How does a small protein grip the edge of a β-sheet? It must give the exposed backbone hydrogen-bond partners in place of water, while fitting its side chains into the uneven surface on either side. That is the problem posed by this ACT domain-containing protein from a Saprospiraceae bacterium.

The target: MDKKIRLHQLNFPIGITQLPLTEPIPHWVFDSPFFQLVRTPDECSVVCAMEYFPDKLIVEPRWKGFYVEGPLDFSLTGILHQITSPLAKAAIPIFAISTFLTDYVLVREMDWGRAIEALGQAGMEVLD

The starting binder, a 72-residue miniprotein: DDDDRIFIRVRPLGDDKYKVSVAFISGDDSFFATFILEDGKVISFAAHAFGSKENKDFMRKVVDKFLEILNN

In silico complex, binder last:
């Protein structure tokens, strides 16, 4: 494997939670520099920078994230696997978000140091 | 912005369902949303964004239009 994968850190802690379907769509999510908002008949789920969650919500744990330098071409295969395999071998839980342009990978803040070490041993560095 | 790109795609899913995908890319900013419509109503959606505050008003307006459909 001679392909170089560049990873970039998201410079803020991230929260992940679900909201009741009876509540309005949480417009405060759109103020976050990074977010995912999913609404289906079965759930409403929110990922965004931790500081944007209303104080009344208890959101734990804190997550940290990185993304693959993009845009990724559909002809590229195994990029997400190359990233997630060393993390899985280190028993680090992940939350992955694949978008049109790239993949984002989140790990719990408590696991960040171990995650950086595992990626580095696999030849991948997370850049600021 | 001269380098702004907007993509919209509608894909039939059968049984009067459609998938509408919207992507907006401007510099380092990205926004992507998908909506599932059934009988002309939005029944689910996902939206993702990363970027600066300047493009968030546009992104919010796009999502708000689809949310009006979802809530009706």
């Amino acid at each position: 494997m001679d392909k170089k994968i560049r990873l970039h850190q998201l410079n803020f802690p991230i929260g992940i939670t679900q909201l009741p379907l009876t509540e309005p769509i949480p417009h405060w999510v759109f103020d976050s520099p990074f977010f995912q908002l999913v609404r289906t008949p079965d759930e409403c789920s929110v990922v965004c920078a931790m500081e944007y969650f209303p104080d009344k919500l208890i959101v734990e744990p804190r997550w940290k994230g990185f993304y693959v330098e993009g845009p990724l071409d559909f002809s590229l295969t195994g990029i997400l696997h190359q990233i997630t395999s060393p993390l899985a071998k280190a028993a680090i839980p992940i939350f992955a978000i694949s978008t049109f342009l790239t993949d984002y990978v989140l790990v719990r803040e408590m696991d960040w140091g171990r995650a950086i070490e595992a990626l580095g041993q696999a030849g991948m560095e997370v850049l600021d | 912005d001269d380098d702004d790109r907007i993509f919209i795609r509608v894909r039939p899913l059968g049984d009067d369902k459609y998938k509408v995908s919207v992507a907006f890319i401007s510099g380092d900013d990205s926004f992507f949303a998908t909506f599932i419509l059934e009988d002309g109503k939005v029944i689910s959606f996902a939206a993702h964004a990363f970027g600066s505050k300047e493009n968030k008003d546009f992104m919010r307006k796009v999502v708000d239009k689809f949310l009006e459909i979802l809530n009706n």

The binder lays its fourth strand along the target's Phe35 to Arg39, with its helix alongside. Every structure and outcome here is a prediction, with no measured affinity behind it. Each mutant is made from, and compared with, the best so far, the working design.

What happens if we change alanine 49 to glycine, in the pairing strand? Binding is predicted to stay about the same, so alanine stays. The backbone hydrogen bond to the target's Phe35 survives, and the lost methyl contact with that residue apparently matters little.

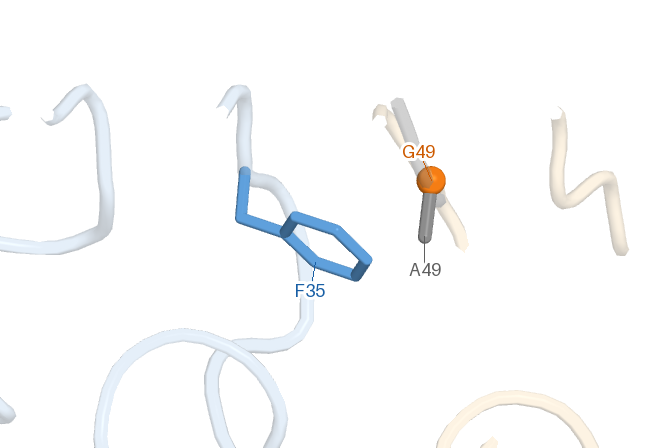
Alanine 49 to glycine beside Phe35, with the old side chain gray, the new orange and target residues blue. Throughout, dashed lines are the polar contacts of just the one model drawn; only those that persist from model to model count as bonds in the text.

And leucine 67 to phenylalanine, in the helix? This is predicted to impair binding, and we keep leucine. It rests against the target's Ile25, whereas the mutant cannot be placed reliably. A rigid ring may fit poorly here, but no contacts confirm that.

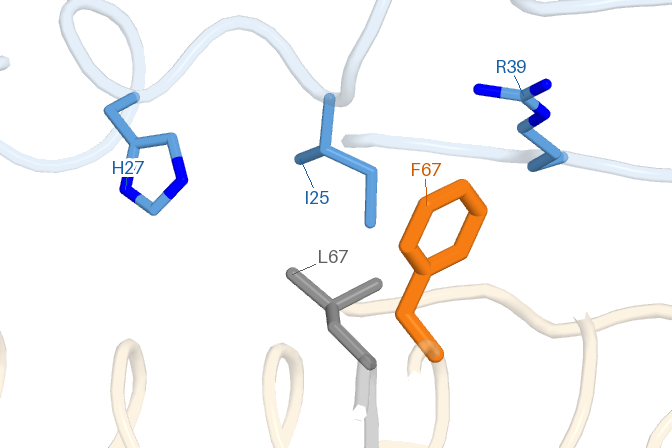
Leucine 67 to phenylalanine, with the target's Ile25, His27 and Arg39.

What if alanine 47 to leucine accompanies alanine 49 to glycine? The pair is expected to enhance affinity, and both enter the working design. Leu47 keeps the backbone bond to the target's Leu37 and now reaches its Phe30. Since Gly49 alone made little difference, this added hydrophobic contact is the likely cause.

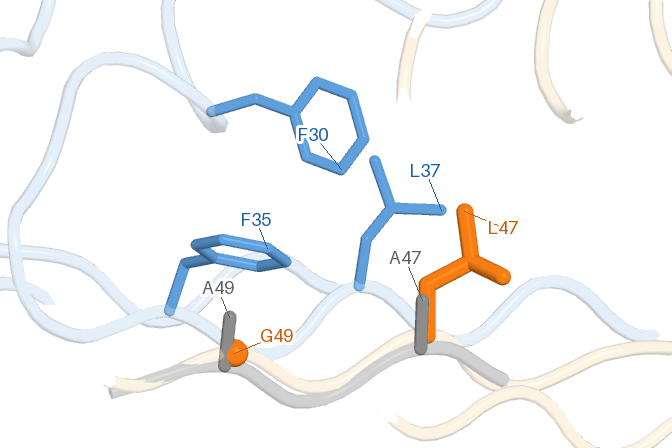
Alanine 47 to leucine and alanine 49 to glycine, with the target's Phe30, Phe35 and Leu37.

How about phenylalanine 32 to leucine, in the third strand, with glycine 49 to valine? Together they are predicted to destabilize the complex severely, and are dropped. Phe32 had covered the target's Thr99, Phe100 and Leu101, and Gly49 had bonded to its Phe35. The mutant's position is too uncertain to tell which substitution is responsible.

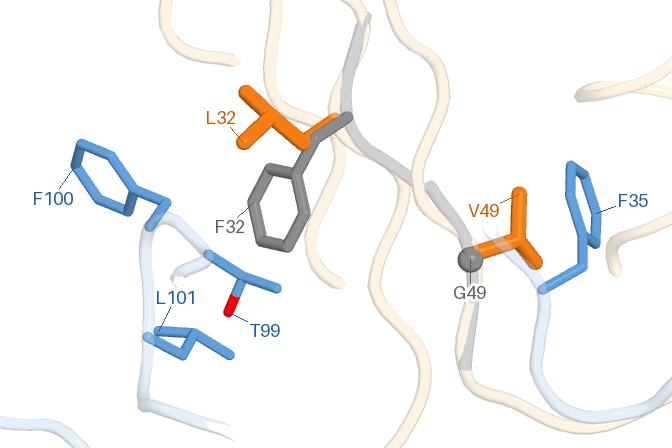
Glycine 49 to valine and phenylalanine 32 to leucine, with the target's Phe35, Thr99, Phe100 and Leu101.

What follows from phenylalanine 31 to leucine and histidine 48 to valine? This mutant is predicted to improve binding and becomes the working design. Leu31 still meets the target's Phe35. Val48 gives up histidine's contacts with the target's Phe34 and Tyr104, keeps Gln36 and Thr99, and adds Ile97. Valine's preference for strands may help, though neither substitution is tested alone.

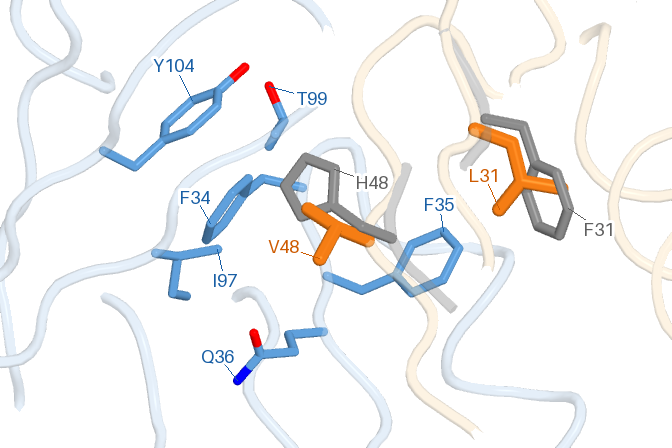
Histidine 48 to valine and phenylalanine 31 to leucine, with target residues including Phe35, Gln36, Ile97 and Thr99.

Where do serine 44 to tryptophan and lysine 56 to asparagine take us? Affinity is expected to fall, so neither is kept. Trp44 adds the target's Val38 to an existing Thr40 contact. Asn56 finds the target's Ser32 backbone and Phe35, but loses lysine's contact with Phe30 and salt bridge to Asp31, which may outweigh the gains.

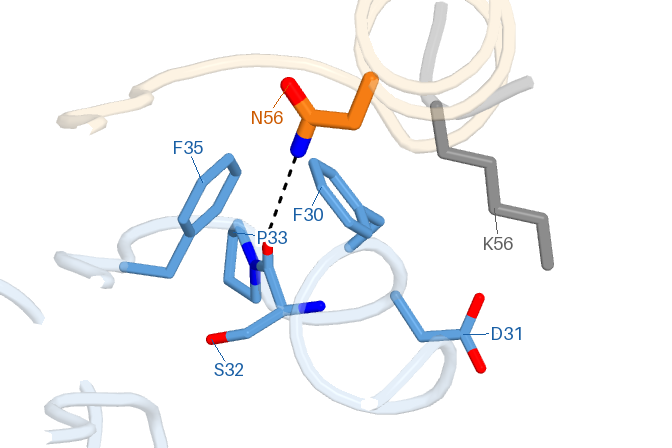
Lysine 56 to asparagine, with the target's Phe30 to Pro33 and Phe35.

What of valine 48 to serine with glycine 49 to tryptophan? The pair is predicted to impair binding greatly and is discarded. Ser48 hydrogen-bonds to the target's Gln36 but leaves Ile97 and Thr99. Trp49 lies against the target's Pro33 and Phe35, while the binder's Leu31 loses Phe35 and its Lys56 and Arg60 lose Phe30, suggesting that the indole pushes neighbors aside.

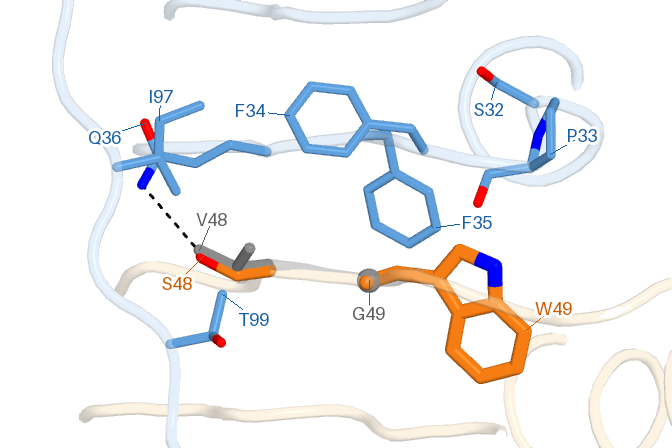
Valine 48 to serine and glycine 49 to tryptophan, with target residues including Pro33, Phe35, Gln36 and Ile97.

How does the complex respond to phenylalanine 32 to glutamate and glycine 51 to tyrosine? The two are predicted to stabilize it, and both are carried forward. Glu32 retains contact with the target's Phe100, hydrogen-bonds to its backbone and touches Thr99. Tyr51, in the loop after the pairing strand, keeps the backbone bond to the target's Pro33, leans on Phe35 and bonds to the backbone of Phe30 and Ser32. Either could help by satisfying exposed main-chain groups.

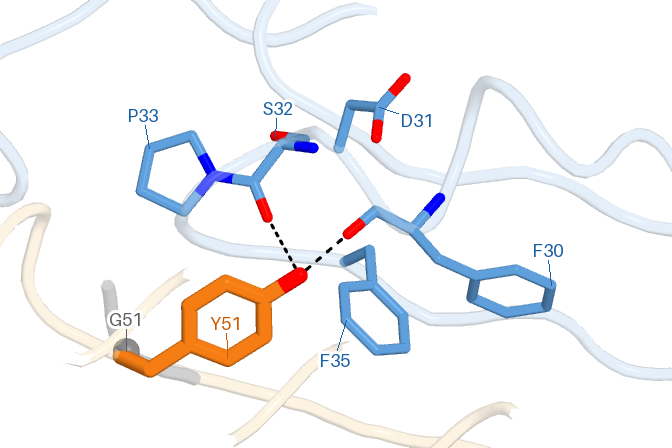
Glycine 51 to tyrosine, with the target's Phe30 to Pro33 and Phe35.

What do phenylalanine 45 to asparagine and glycine 49 to glutamine do? They are expected to reduce affinity sharply, and the working design stands. Asn45 keeps the backbone bond to the target's Arg39 but loses the ring's contacts with Ile25, Leu37 and Arg39. Gln49 trades its backbone bond with the target's Phe35 for contact with Gln36 and a bond to the Ser98 backbone. Hydrophobic cover and strand pairing both seem to suffer.

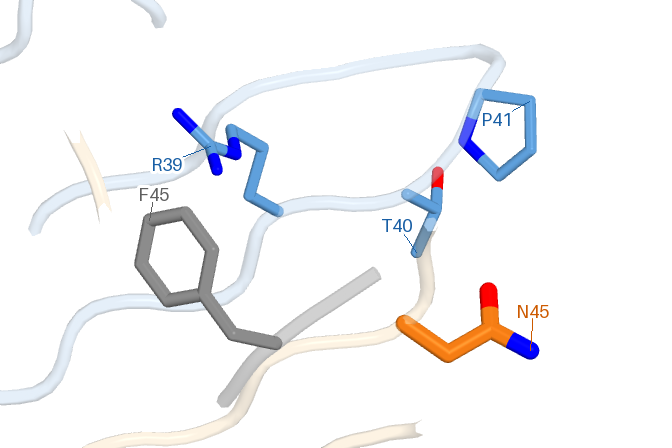
Phenylalanine 45 to asparagine, with the old binder laid onto the new pose beside the target's Arg39, Thr40 and Pro41.

And phenylalanine 45 to tryptophan with leucine 47 to proline? This mutant is predicted to destabilize the complex greatly and is set aside. Trp45 keeps the target's Ile25 and gains Phe30, but no longer lies against Leu37 or Arg39. Pro47 touches the target's Phe30, Phe35 and Leu37, and both positions retain backbone bonding, so contacts explain little. Proline lacks an amide hydrogen and may distort the strand.

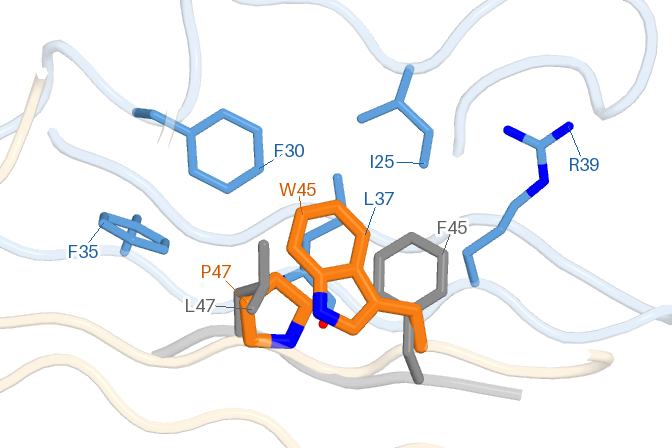
Phenylalanine 45 to tryptophan and leucine 47 to proline, with the target's Ile25, Phe30, Phe35, Leu37 and Arg39.

What comes of valine 48 to threonine and phenylalanine 50 to leucine? Predicted binding hardly changes, so neither is adopted. Thr48, shaped like valine, keeps the target's Gln36 and Thr99, losing Ile97 but hydrogen-bonding to Gln36. Leu50 holds the target's Phe34 and Tyr67 without reaching Leu10 or Tyr104. New bonds from the binder's Glu32 to the target's Thr99 and Leu101 may compensate.

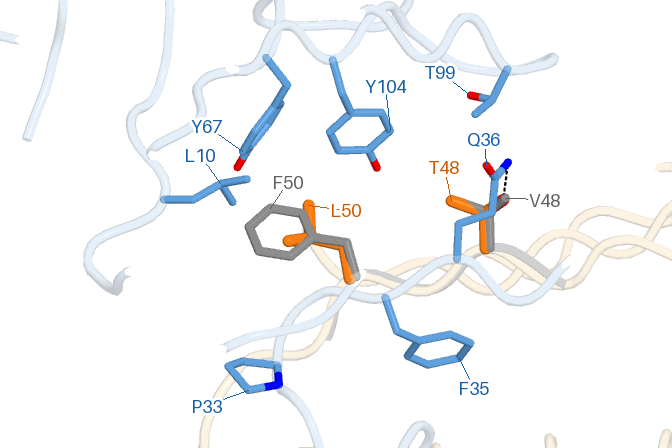
Phenylalanine 50 to leucine and valine 48 to threonine, with target residues including Leu10, Gln36, Tyr67 and Tyr104.

How about serine 30 to lysine and phenylalanine 50 to tyrosine? Expected affinity is much the same, and we keep the working design. Lys30 lies against the target's Leu101, which serine only grazed. Tyr50 meets the same target residues as phenylalanine, Leu10, Phe34, Tyr67 and Tyr104, so its hydroxyl appears merely tolerated.

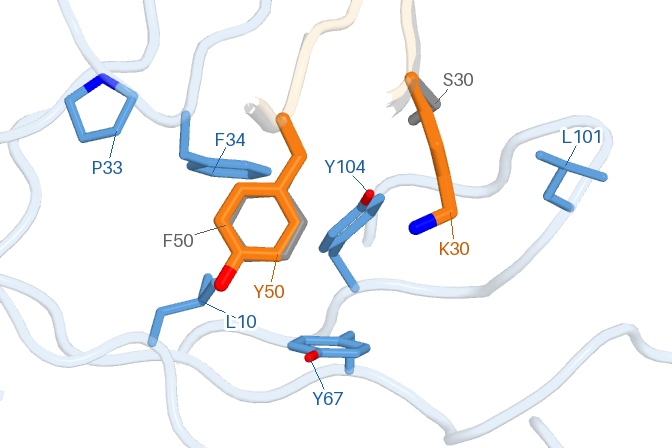
Phenylalanine 50 to tyrosine and serine 30 to lysine, with target residues including Phe34, Tyr67, Leu101 and Tyr104.

What about valine 48 to serine with lysine 56 to leucine? The pair is predicted to impair binding and goes no further. Ser48 again bonds to the target's Gln36 while losing Ile97 and Thr99. Leu56 still touches the target's Asp31, but lysine's hydrogen bond to that residue's backbone is gone. Either loss could be responsible.

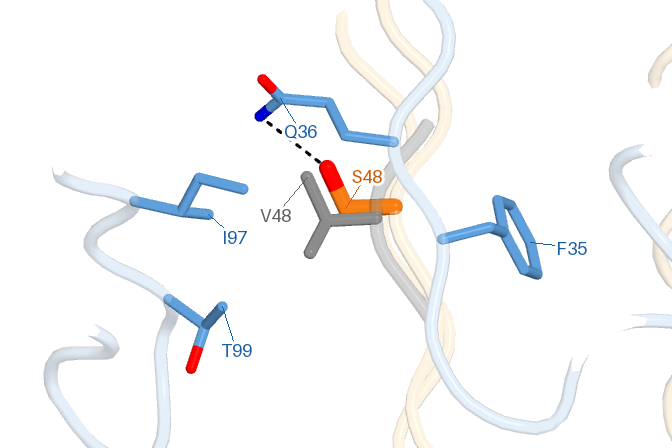
Valine 48 to serine, with the target's Phe35, Gln36, Ile97 and Thr99.

What does valine 63 to isoleucine do in the helix? It is predicted to stabilize the complex and joins the working design. Valine touched the target's Phe30; isoleucine, one carbon larger, also reaches Phe35, plausibly filling space between the rings. The binder's Leu31 loses that Phe35 contact, while its Lys56 exchanges the bond to the target's Asp31 backbone for a salt bridge.

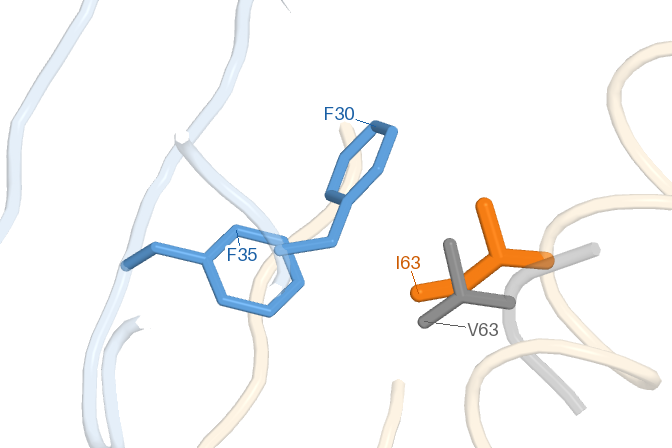
Valine 63 to isoleucine, with the target's Phe30 and Phe35.

And phenylalanine 7 to tyrosine, in the first strand? This is predicted to leave binding essentially unchanged, and phenylalanine remains. Either ring rests on the target's Phe100, and the hydroxyl finds no new partner across the interface.

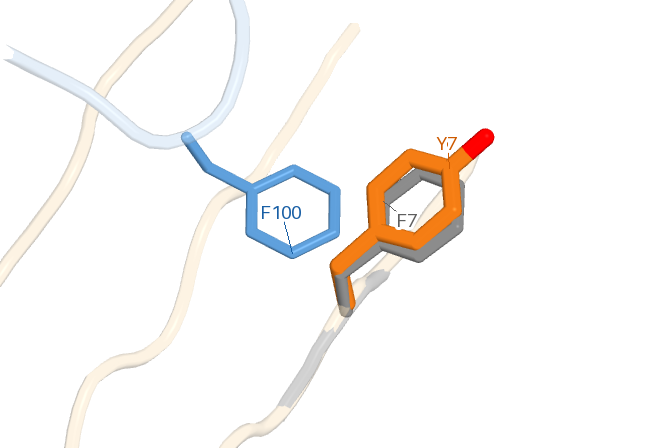
Phenylalanine 7 to tyrosine, with the target's Phe100.

What happens with isoleucine 63 to methionine? It is expected to reduce affinity, so isoleucine stays. Both touch the target's Phe30 and Phe35, so contacts alone do not explain the difference. Flexible methionine may cost more to hold in place than branched isoleucine.

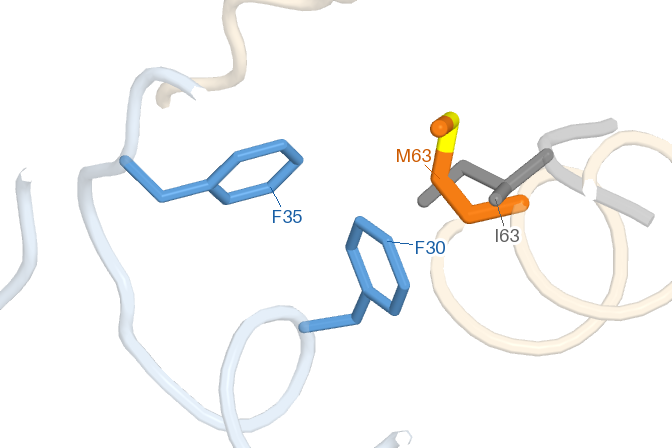
Isoleucine 63 to methionine, with the target's Phe30 and Phe35.

What of glutamate 32 to tyrosine with phenylalanine 50 to leucine? They are predicted to destabilize the complex and are not kept. Tyr32 still touches the target's Thr99 and Phe100 but lacks the hydrogen bond to the Phe100 backbone. Leu50 again loses the target's Leu10 and Tyr104. Because Leu50 was tolerated alongside Thr48, suspicion falls on losing glutamate, without proof.

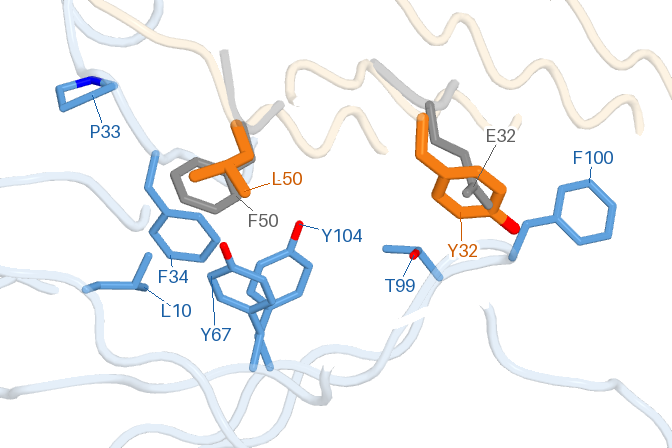
Phenylalanine 50 to leucine and glutamate 32 to tyrosine, with target residues including Leu10, Thr99, Phe100 and Tyr104.

The best design overall carries Leu31, Glu32, Leu47, Val48, Gly49, Tyr51 and Ile63. It is predicted to bind far better than the starting binder, with a confidently modelled interface.

Its sequence: DDDDRIFIRVRPLGDDKYKVSVAFISGDDSLEATFILEDGKVISFALVGFYSKENKDFMRKVIDKFLEILNN

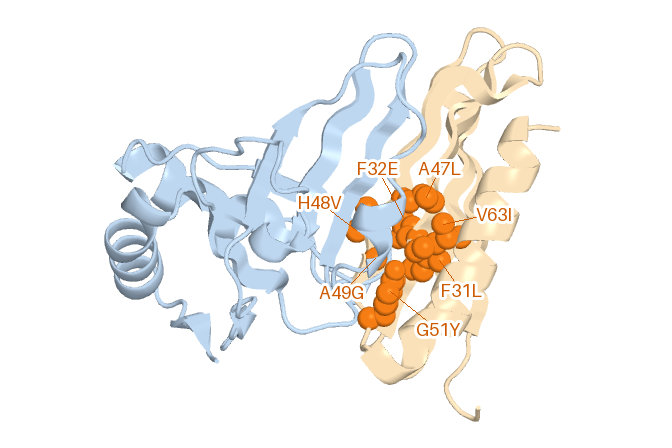
The final complex, with the target pale blue, the binder pale orange and side chains that differ from the start as orange spheres.

So what does this target want? The predictions favor a strand whose backbone pairs with the target's Arg39, Leu37, Phe35 and Pro33 through binder positions 45, 47, 49 and 51. They favor hydrophobic cover for the target's Ile25, Phe30, Phe35 and Leu37, supplied by the binder's Phe45, Leu47, Ile63 and Leu67. Binder position 48 suits a small branched side chain, and 50 accepts phenylalanine or tyrosine against the target's Phe34 and Tyr67. Around this core, the predictions favor polar partners: the binder's Glu32 and Tyr51 for exposed target backbone, and its Lys56 for the target's Asp31.

They argue against methionine at binder position 63 and phenylalanine at 67. Less certainly, since these came only in paired substitutions, they also disfavor replacing Phe45, proline at 47, serine at 48 and anything larger than alanine at 49.